# An antibody Fv against 5-carboxymethyl-2-hydroxymuconate delta-isomerase

The site on this Pseudomonadota enzyme, 5-carboxymethyl-2-hydroxymuconate delta-isomerase, posed a mixed chemical problem. Its loops and a short stretch of helix placed acidic side chains among histidines and nonpolar residues, so a binder had to cover the surface without stranding charges away from water. Nothing here was measured: every structure and outcome was computed.

Target sequence: MPNVIIEVSHDHLISQPDNLLARVNDTLWQSGNFKLQSDIKSRIYYPNHALVGLTDSGDEAFVMAHFYLMPGRDDATIQSLAQRIADAIKAHLQQFESEVPVGSLQICVNSTTLSANYVKQYVEFK

Starting Fv: VH: QVQLQQSGPELVKPGVSVKISCKASGYNFTRFRMYWVKQRPGQGLEWIGWIYPKNGKTKYNEKFKGKATLTADTSSSTASMQLSSLTSEDSAVYFCARLRLNPRLYWGQGTSVTVSS VL: DIVLTQSPASLAVSLGQRATISCRASESLQKKRYTTLNWYQQKPGQPPKLLIYRASNLESGIPARFSGSGSRTDFTLTINPVEADDVATYYCQQLDLKTSTFGSGTKLEIK

Predicted complex (target, then binder):
């Protein structure tokens, strides 16, 4: 941990998705809250269908980030980390604004603290 | 409600220039690319280029570089295309079309340009 | 640039029957991250009317007798059953965040 799952409503909204993931991982690393860079994992998913509101205006989109971390941090720290993720996504979208064909976009971040039953293993391939 | 209102028909002589306009309403004009498309009588559709009104960035089909110039006036929410050095090959209907999500276009009604000697 | 080849150039179909229109791309559209294949209907004196976007998605307000299928290079518009109101020219379009191209069109007539 941590893990970030980024859902983007439309598959053409994110230019250079590897750069977005790098930016998200970097802001989490630079927070000083994590001890090993390789523990920070992020990915992007696109639904086959998405809708904002009641009708398809063709103008509205969203990004929903699911942020998972181990227990032990206070709420203020978790909120600060979630805000860092939201800010990283916003900065990326503003950097590539001319390539994003959307009138408005919502960035949502939900934080979930895992149980102590989390398991991690390494596999080495020769 | 989104509307794209194009300027009226143009009858022009060869060798001159014409400027046609596309006035947008019902959405944030600056945030969406405006595409321009040519259709000659009885023929298919050709993409001319697009403009991003917020910063004026353009992309042109190579075939139309030097022929078409795209501009946008954000204060009036109006995109314009100037066609230079007109010939009979430029006689067509010209559409503006706004980019939408899931890349799709929302079309204006078209402007007829007739170049006659 | 991507070339879209439509076939047939014209098609005559009896009312109530199936019409099938083909669009072939000169290169795979699956390789272009932000590329869609759209289908339009156009009647004389009108702008193109969007029927299908992203190969198979029906635009709001379009009857379910229109459908799109295909992937990579081979795409199909199906009209079933054909109605009198369907007399028009049909175009495929490739659209991405950089460029756009159109097929040459298919005229549909009623026998």
């Amino acid at each position: 941990m941590p893990n970030v799952i980024i859902e983007v409503s439309h598959d053409h909204l994110i230019s250079q998705p590897d750069n977005l993931l790098a930016r998200v991982n970097d802001t989490l690393w630079q927070s000083g809250n994590f001890k090993l860079q390789s523990d920070i994992k992020s990915r992007i998913y696109y639904p086959n269908h998405a809708l904002v509101g009641l009708t398809d205006s063709g103008d509205e989109a969203f990004v929903m980030a699911h942020f998972y971390l181990m227990p032990g941090r206070d709420d203020a720290t978790i909120q600060s980390l979630a805000q860092r993720i939201a800010d990283a996504i916003k900065a990326h979208l503003q950097q590539f604004e001319s390539e994003v064909p959307v009138g408005s976009l919502q960035i949502c971040v939900n934080s979930t603290t895992l149980s102590a039953n989390y398991v991690k293993q390494y596999v080495e391939f020769k | 409600q989104v509307q794209l209102q194009q300027s009226g028909p143009e009858l022009v002589k060869p060798g001159v220039s014409v400027k046609i306009s596309c006035k947008a309403s019902g959405y944030n004009f600056t945030r969406f690319r405006m595409y321009w498309v040519k259709q000659r009588p009885g023929q298919g559709l050709e993409w001319i280029g697009w403009i991003y009104p917020k910063n004026g960035k353009t992309k042109y089909n190579e075939k139309f570089k030097g022929k078409a110039t795209l501009t946008a006036d954000t204060s009036s929410s109006t995109a314009s295309m100037q066609l230079s050095s007109l010939t009979s090959e430029d006689s067509a209907v010209y559409f503006c079309a706004r980019l939408r999500l899931n890349p799709r276009l929302y079309w204006g009604q078209g402007t007829s340009v007739t170049v006659s000697s | 640039d991507i070339v879209l080849t439509q076939s047939p150039a014209s098609l005559a179909v009896s009312l109530g029957q199936r019409a099938t229109i083909s669009c072939r791309a000169s290169e795979s559209l699956q390789k272009k991250r932000y590329t869609t294949l759209n289908w339009y209907q156009q009647k004389p004196g009108q702008p193109p009317k969007l029927l299908i976007y992203r190969a198979s998605n029906l635009e709001s307000g379009i009857p379910a007798r229109f459908s799109g299928s295909g992937s990579r290079t081979d795409f199909t518009l199906t009209i079933n059953p054909v109605e009198a109101d369907d007399v028009a020219t049909y175009y495929c379009q490739q659209l991405d965040l950089k460029t756009s191209t159109f097929g040459s069109g298919t005229k549909l007539e009623i026998k």

Numbering is sequential along each chain and follows no antibody scheme. Binder residues are labelled heavy or light, and unlabelled residues belong to the target. Each variant was compared with the working design, the best one up to that point.

## L to I at heavy position 101

Heavy L101, in CDR-H3, lay against H10, H12, L13, G58, D59, E60 and V102, and its backbone hydrogen bonded to that of G58. With isoleucine there, predicted binding was essentially unchanged, and the edit was not kept.

Heavy I101 retained H10, G58, V102 and the backbone bond, while heavy R33 and light R33 lost their hydrogen bonds to the target. An aliphatic side chain of the same size apparently sufficed, even with narrower contact.

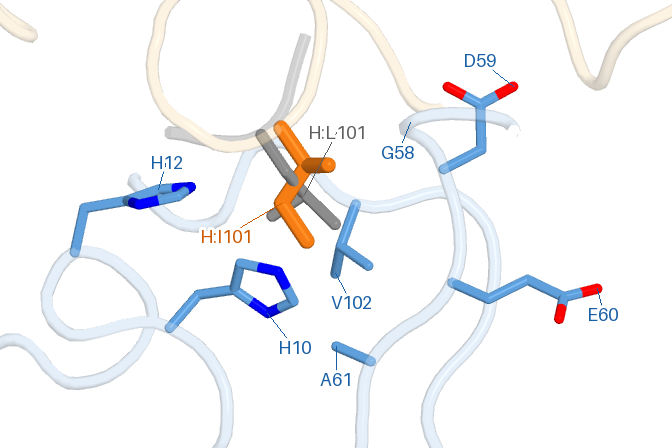
L to I at heavy position 101 near H10, G58 and V102, with the old side chain gray, the new one orange and target residues blue. Each close-up shows one of several predicted models, with close polar atoms joined by dashes; the text goes by what most predictions agree on, which may be fewer bonds.

## R to G at heavy position 98

Heavy R98, at the base of CDR-H3, formed a salt bridge with D59. Replacing it with glycine was predicted to be deleterious, so the arginine stayed.

The variant could not be placed on the target with confidence. Losing the charge pair was a plausible cause, although glycine may also have loosened the loop.

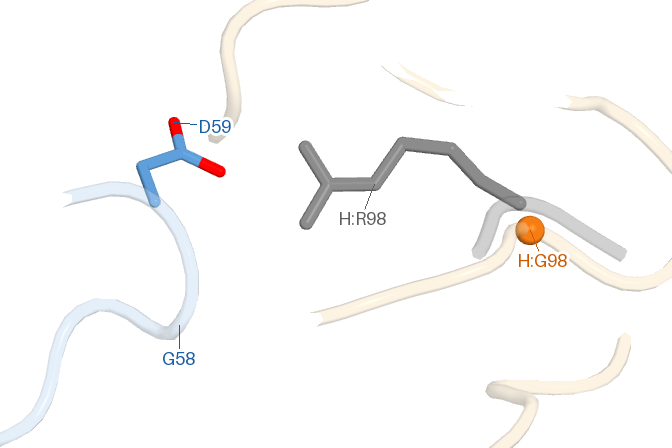
R to G at heavy position 98, beside G58 and D59.

## Y to Q at light position 53

Light Y53, a framework residue, only grazed D56. The change to glutamine was predicted to be neutral and was set aside.

Light Q53 had no consistent contact with the target. Light L97 took up contact with H12 as light Y34 lost it, and the hydrogen bonds from heavy R33 and light R33 disappeared. The tyrosine was probably too peripheral to contribute much.

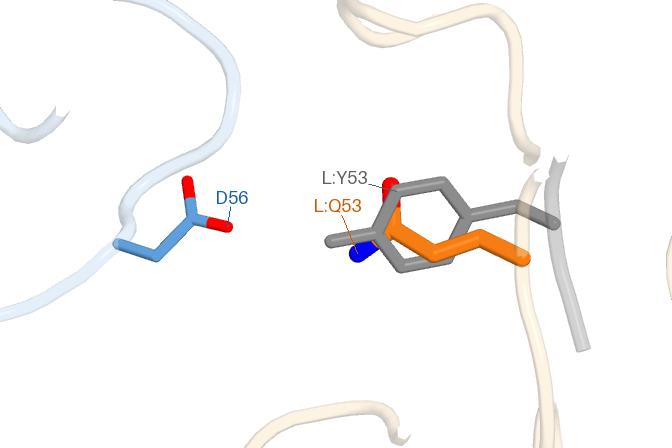
Y to Q at light position 53, with D56.

## R to Q at heavy position 98

This edit exchanged heavy R98, the salt-bridge partner of D59, for glutamine. Predicted affinity fell, and the working design stood.

Again the modelled binding position was uncertain. Glutamine is fairly long and can donate hydrogen bonds, but it is uncharged. Together with the glycine variant, this suggested that the positive charge facing D59 mattered.

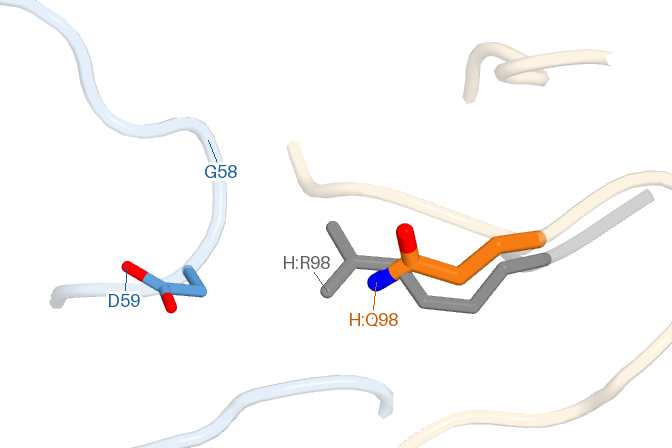
R to Q at heavy position 98, near G58 and D59.

## R to K at heavy position 33

Heavy R33, in CDR-H1, hydrogen bonded to the backbone of S98 in the target's helix. Lysine left predicted affinity about where it had been and was not adopted.

Heavy K33 merely brushed S98. Heavy R31 gained a hydrogen bond to the V100 backbone, and light R33 lost its bond to Y46. The bond to S98 thus seemed dispensable, at least with a long, positive side chain still in place.

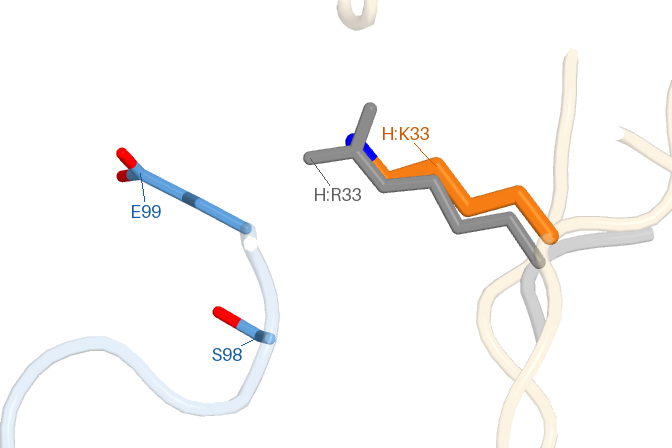
R to K at heavy position 33, alongside S98 and E99.

## R to Y at light position 54

Light R54, in CDR-L2, made a salt bridge with D11. The tyrosine variant showed no real change in predicted binding, and the arginine was retained.

Light Y54 made only glancing contact with H12, but light R33 now paired with D11 and hydrogen bonded to the Y46 backbone. Light L97 reached V100, while heavy R33, Y52 and K54 gave up contacts along the helix. One arginine standing in for another at D11 may explain the tolerance.

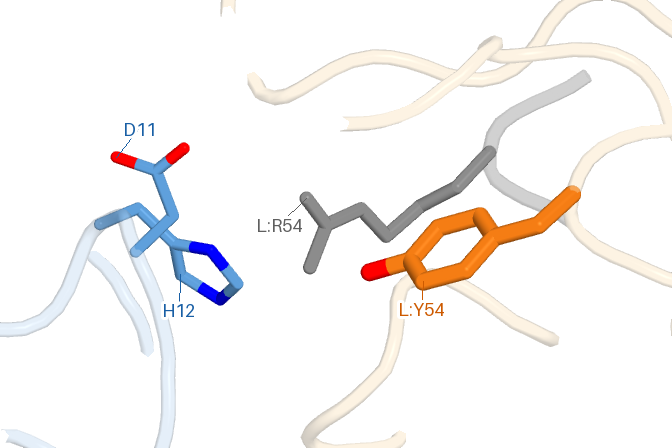
R to Y at light position 54, with D11 and H12.

## P to L at heavy position 103

Heavy P103, in CDR-H3, rested on H12. Leucine in its place was predicted to be beneficial, and this variant became the working design.

Heavy L103 also rested on H12, and light L97 lost contact with P101. With no new partner to explain the gain, the reason was uncertain. Leucine's longer nonpolar side chain may have covered the histidine ring better.

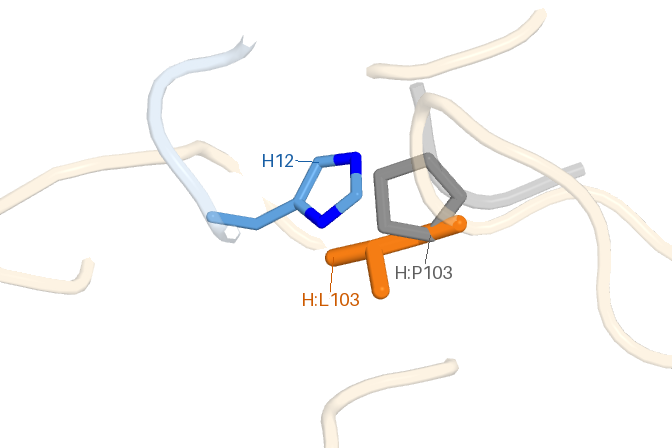
P to L at heavy position 103, next to H12.

## R to H at heavy position 100

Heavy R100, in CDR-H3, had only marginal contact with P101. When it became histidine, predicted affinity fell sharply, and the edit was dropped.

No reliable bound arrangement emerged, and the arginine's slight contact did not explain so large an effect. It may have supported the loop's shape or offset the negative charge of D56 and D59, which a shorter, mostly neutral histidine would do poorly.

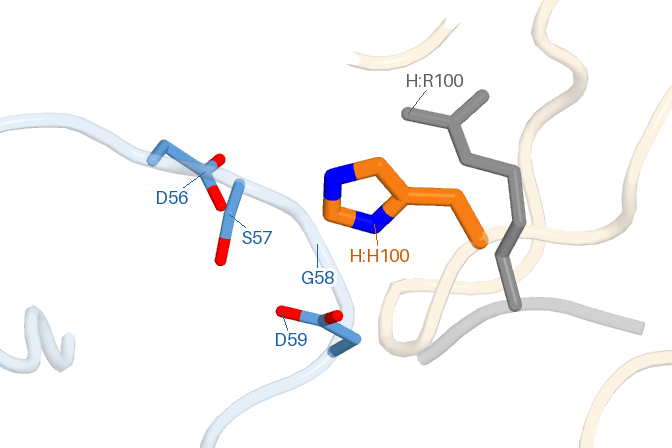
R to H at heavy position 100, shown with D56, S57, G58 and D59.

## Y to F at heavy position 52

Heavy Y52, in CDR-H2, sat against E97 and S98. Predicted binding was stronger with phenylalanine, which joined heavy L103 in the working design.

Heavy F52 touched the same residues, so the contacts alone gave no explanation. The tyrosine hydroxyl had shown no hydrogen bond to the target, and removing it may have spared the cost of taking a polar group out of water while preserving the ring's packing.

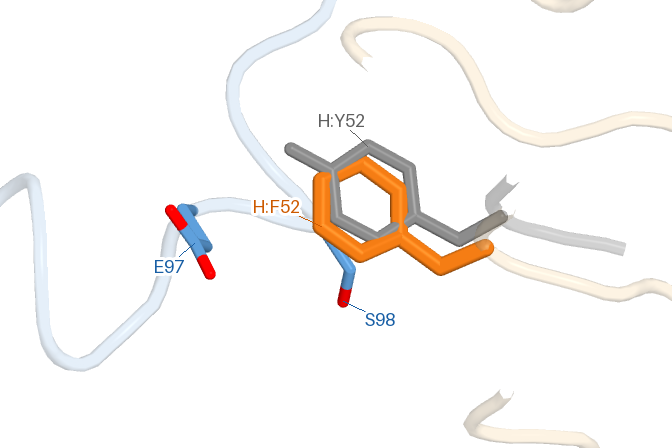
Y to F at heavy position 52, against E97 and S98.

## L to T at heavy position 103

Here threonine replaced heavy L103, which lay on H12. Predicted binding was greatly reduced, and leucine remained.

Heavy T103 scarcely reached the histidine. Heavy L101 gained contact with H12 and light R33 with D11, while light E59 came close to the like-charged D56. Proline and leucine had both packed on H12, so a short, polar side chain probably supplied too little nonpolar surface. Repulsion between the acids may have added to the loss.

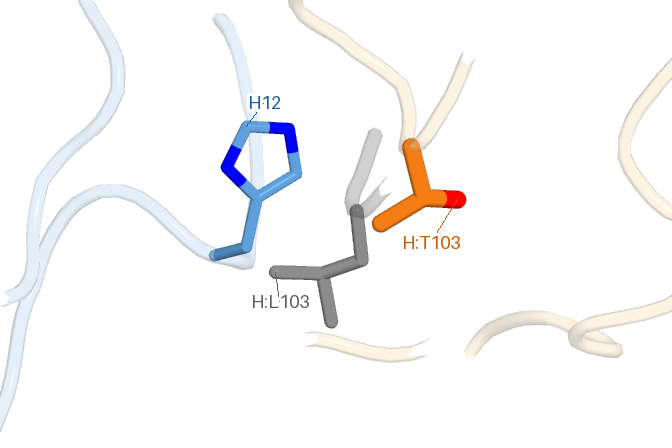
L to T at heavy position 103, beside H12.

## N to M at heavy position 102

Heavy N102, in CDR-H3, hydrogen bonded to H12 through its backbone. With methionine, predicted affinity rose, and the edit was carried forward alongside heavy F52 and L103.

Heavy M102 preserved that bond and added packing against H10. Because the bond came from the main chain, the side chain was free to change, and flexible, nonpolar methionine likely helped by reaching a ring that asparagine had left untouched.

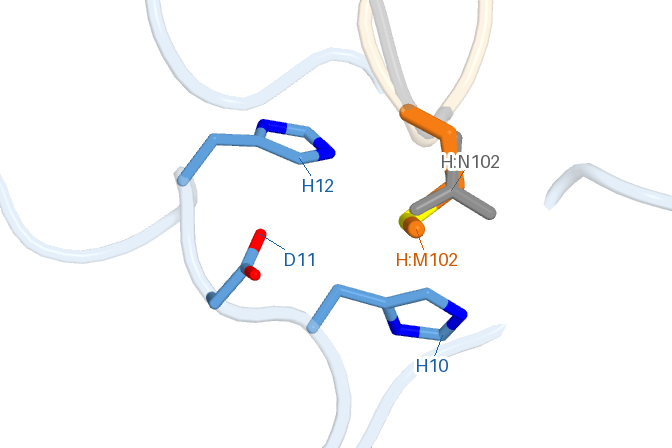
N to M at heavy position 102, with H10, D11 and H12.

## R to P at heavy position 33

In the working design, heavy R33 now packed against S98, hydrogen bonded to its side chain and backbone, and formed a salt bridge with E99. Proline was predicted to be strongly deleterious and was discarded.

Heavy P33 lost these interactions and only skimmed P101, although heavy L101 gained contact with G58. Since lysine had been tolerated earlier, the likely causes were the loss of length and charge near the acidic helix, or proline's constraint on the CDR-H1 backbone.

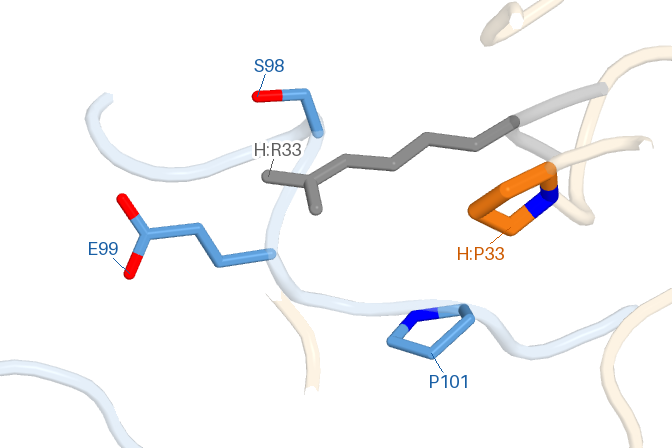
R to P at heavy position 33, near S98, E99 and P101.

## L to W at heavy position 101

Heavy L101 was by this stage nestled among H10, L13, D59 and V102. Tryptophan made predicted binding much weaker, so the working design kept leucine.

Heavy W101 touched H10, H12 and G58 but missed L13, D59 and V102. Heavy R31 gained contact with G103, while heavy R33 lost its salt bridge to E99 and part of its hold on S98. The indole was probably too bulky for the space leucine had occupied and shifted the interface.

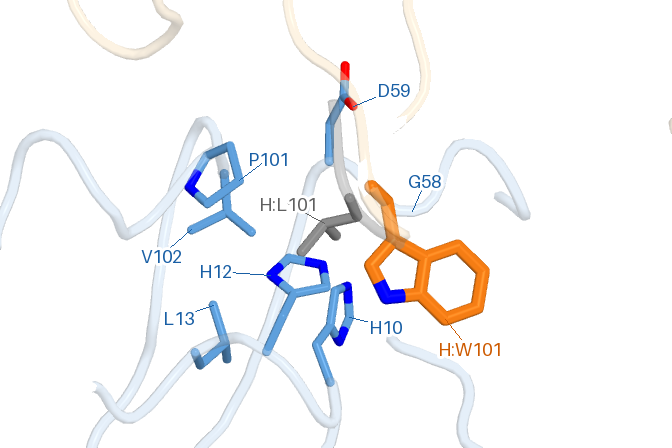
L to W at heavy position 101, among H10, H12, L13, G58, D59 and V102.

## L to Y at heavy position 101

The same leucine, in contact with H10, L13, D59 and V102, was changed to tyrosine. Predicted affinity fell steeply, and the variant was not taken forward.

Heavy Y101 lay against H10, H12 and G58 and hydrogen bonded to D56, while heavy M102 lost contact with H10. The new bond evidently did not make up for the lost nonpolar packing, again suggesting a poor fit for an aromatic ring.

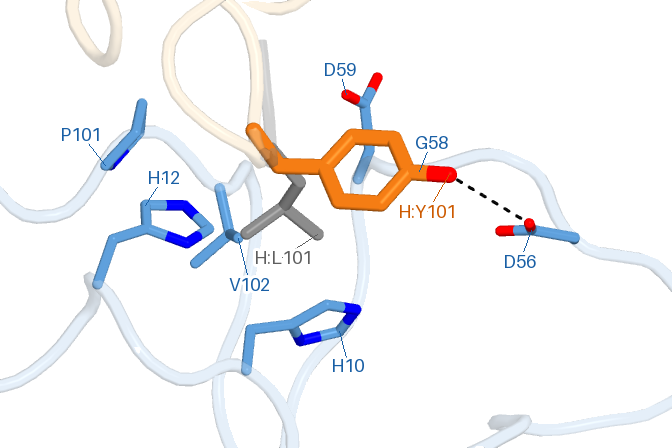
L to Y at heavy position 101, with H10, H12, D56, G58 and V102.

## L to V at heavy position 101

This edit shortened heavy L101, the neighbour of H10, L13, D59 and V102, to valine. Predicted binding was reduced, though less than with the aromatics, and leucine stayed.

Heavy V101 contacted H10, H12 and G58, and light Y34 lost contact with D11. Valine was probably too short to reach L13 and V102. Isoleucine, neutral in the starting design, had also missed L13 but had still reached V102.

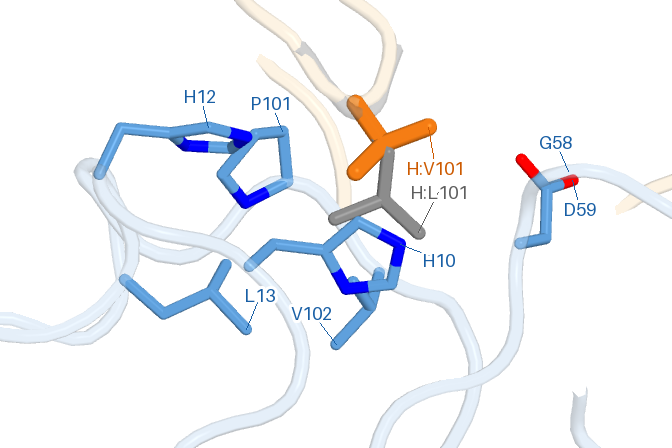
L to V at heavy position 101, near H10, H12, L13, G58 and V102.

## The final design

The best design carried three heavy-chain edits: Y to F at position 52, N to M at position 102 and P to L at position 103. Its predicted binding was much stronger than that of the starting Fv, and its interface was modelled with confidence.

Final Fv: VH: QVQLQQSGPELVKPGVSVKISCKASGYNFTRFRMYWVKQRPGQGLEWIGWIFPKNGKTKYNEKFKGKATLTADTSSSTASMQLSSLTSEDSAVYFCARLRLMLRLYWGQGTSVTVSS VL: DIVLTQSPASLAVSLGQRATISCRASESLQKKRYTTLNWYQQKPGQPPKLLIYRASNLESGIPARFSGSGSRTDFTLTINPVEADDVATYYCQQLDLKTSTFGSGTKLEIK

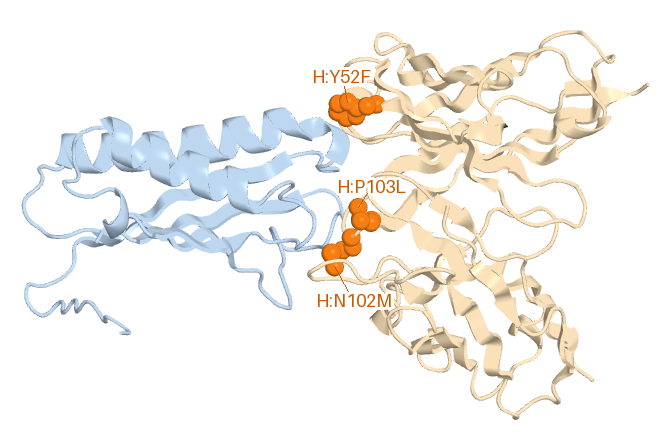
The whole final complex, with the target pale blue, the binder pale orange and side chains that differ from the start as orange spheres.

## What the target wants from a binder

The predictions favored a nonpolar CDR-H3 tip flanked by positive charge. At heavy position 101 they favored a leucine-sized aliphatic side chain reaching H10 and V102, followed by methionine at 102 against H10 and leucine at 103 against H12. Arginine was preferred at heavy 98, opposite D59, and at heavy 100, despite little direct contact. Along the helix, phenylalanine suited heavy 52, and heavy 33 accepted arginine or lysine.

Heavy R31, F32, K54 and L99 and light R33, Y34 and L97 also lined the interface but were never varied. Light positions 53 and 54 each tolerated the substitution tried.

The predictions argued against aromatics or valine at heavy 101, threonine at heavy 103, proline at heavy 33, and giving up the positive charge at heavy 98 or 100.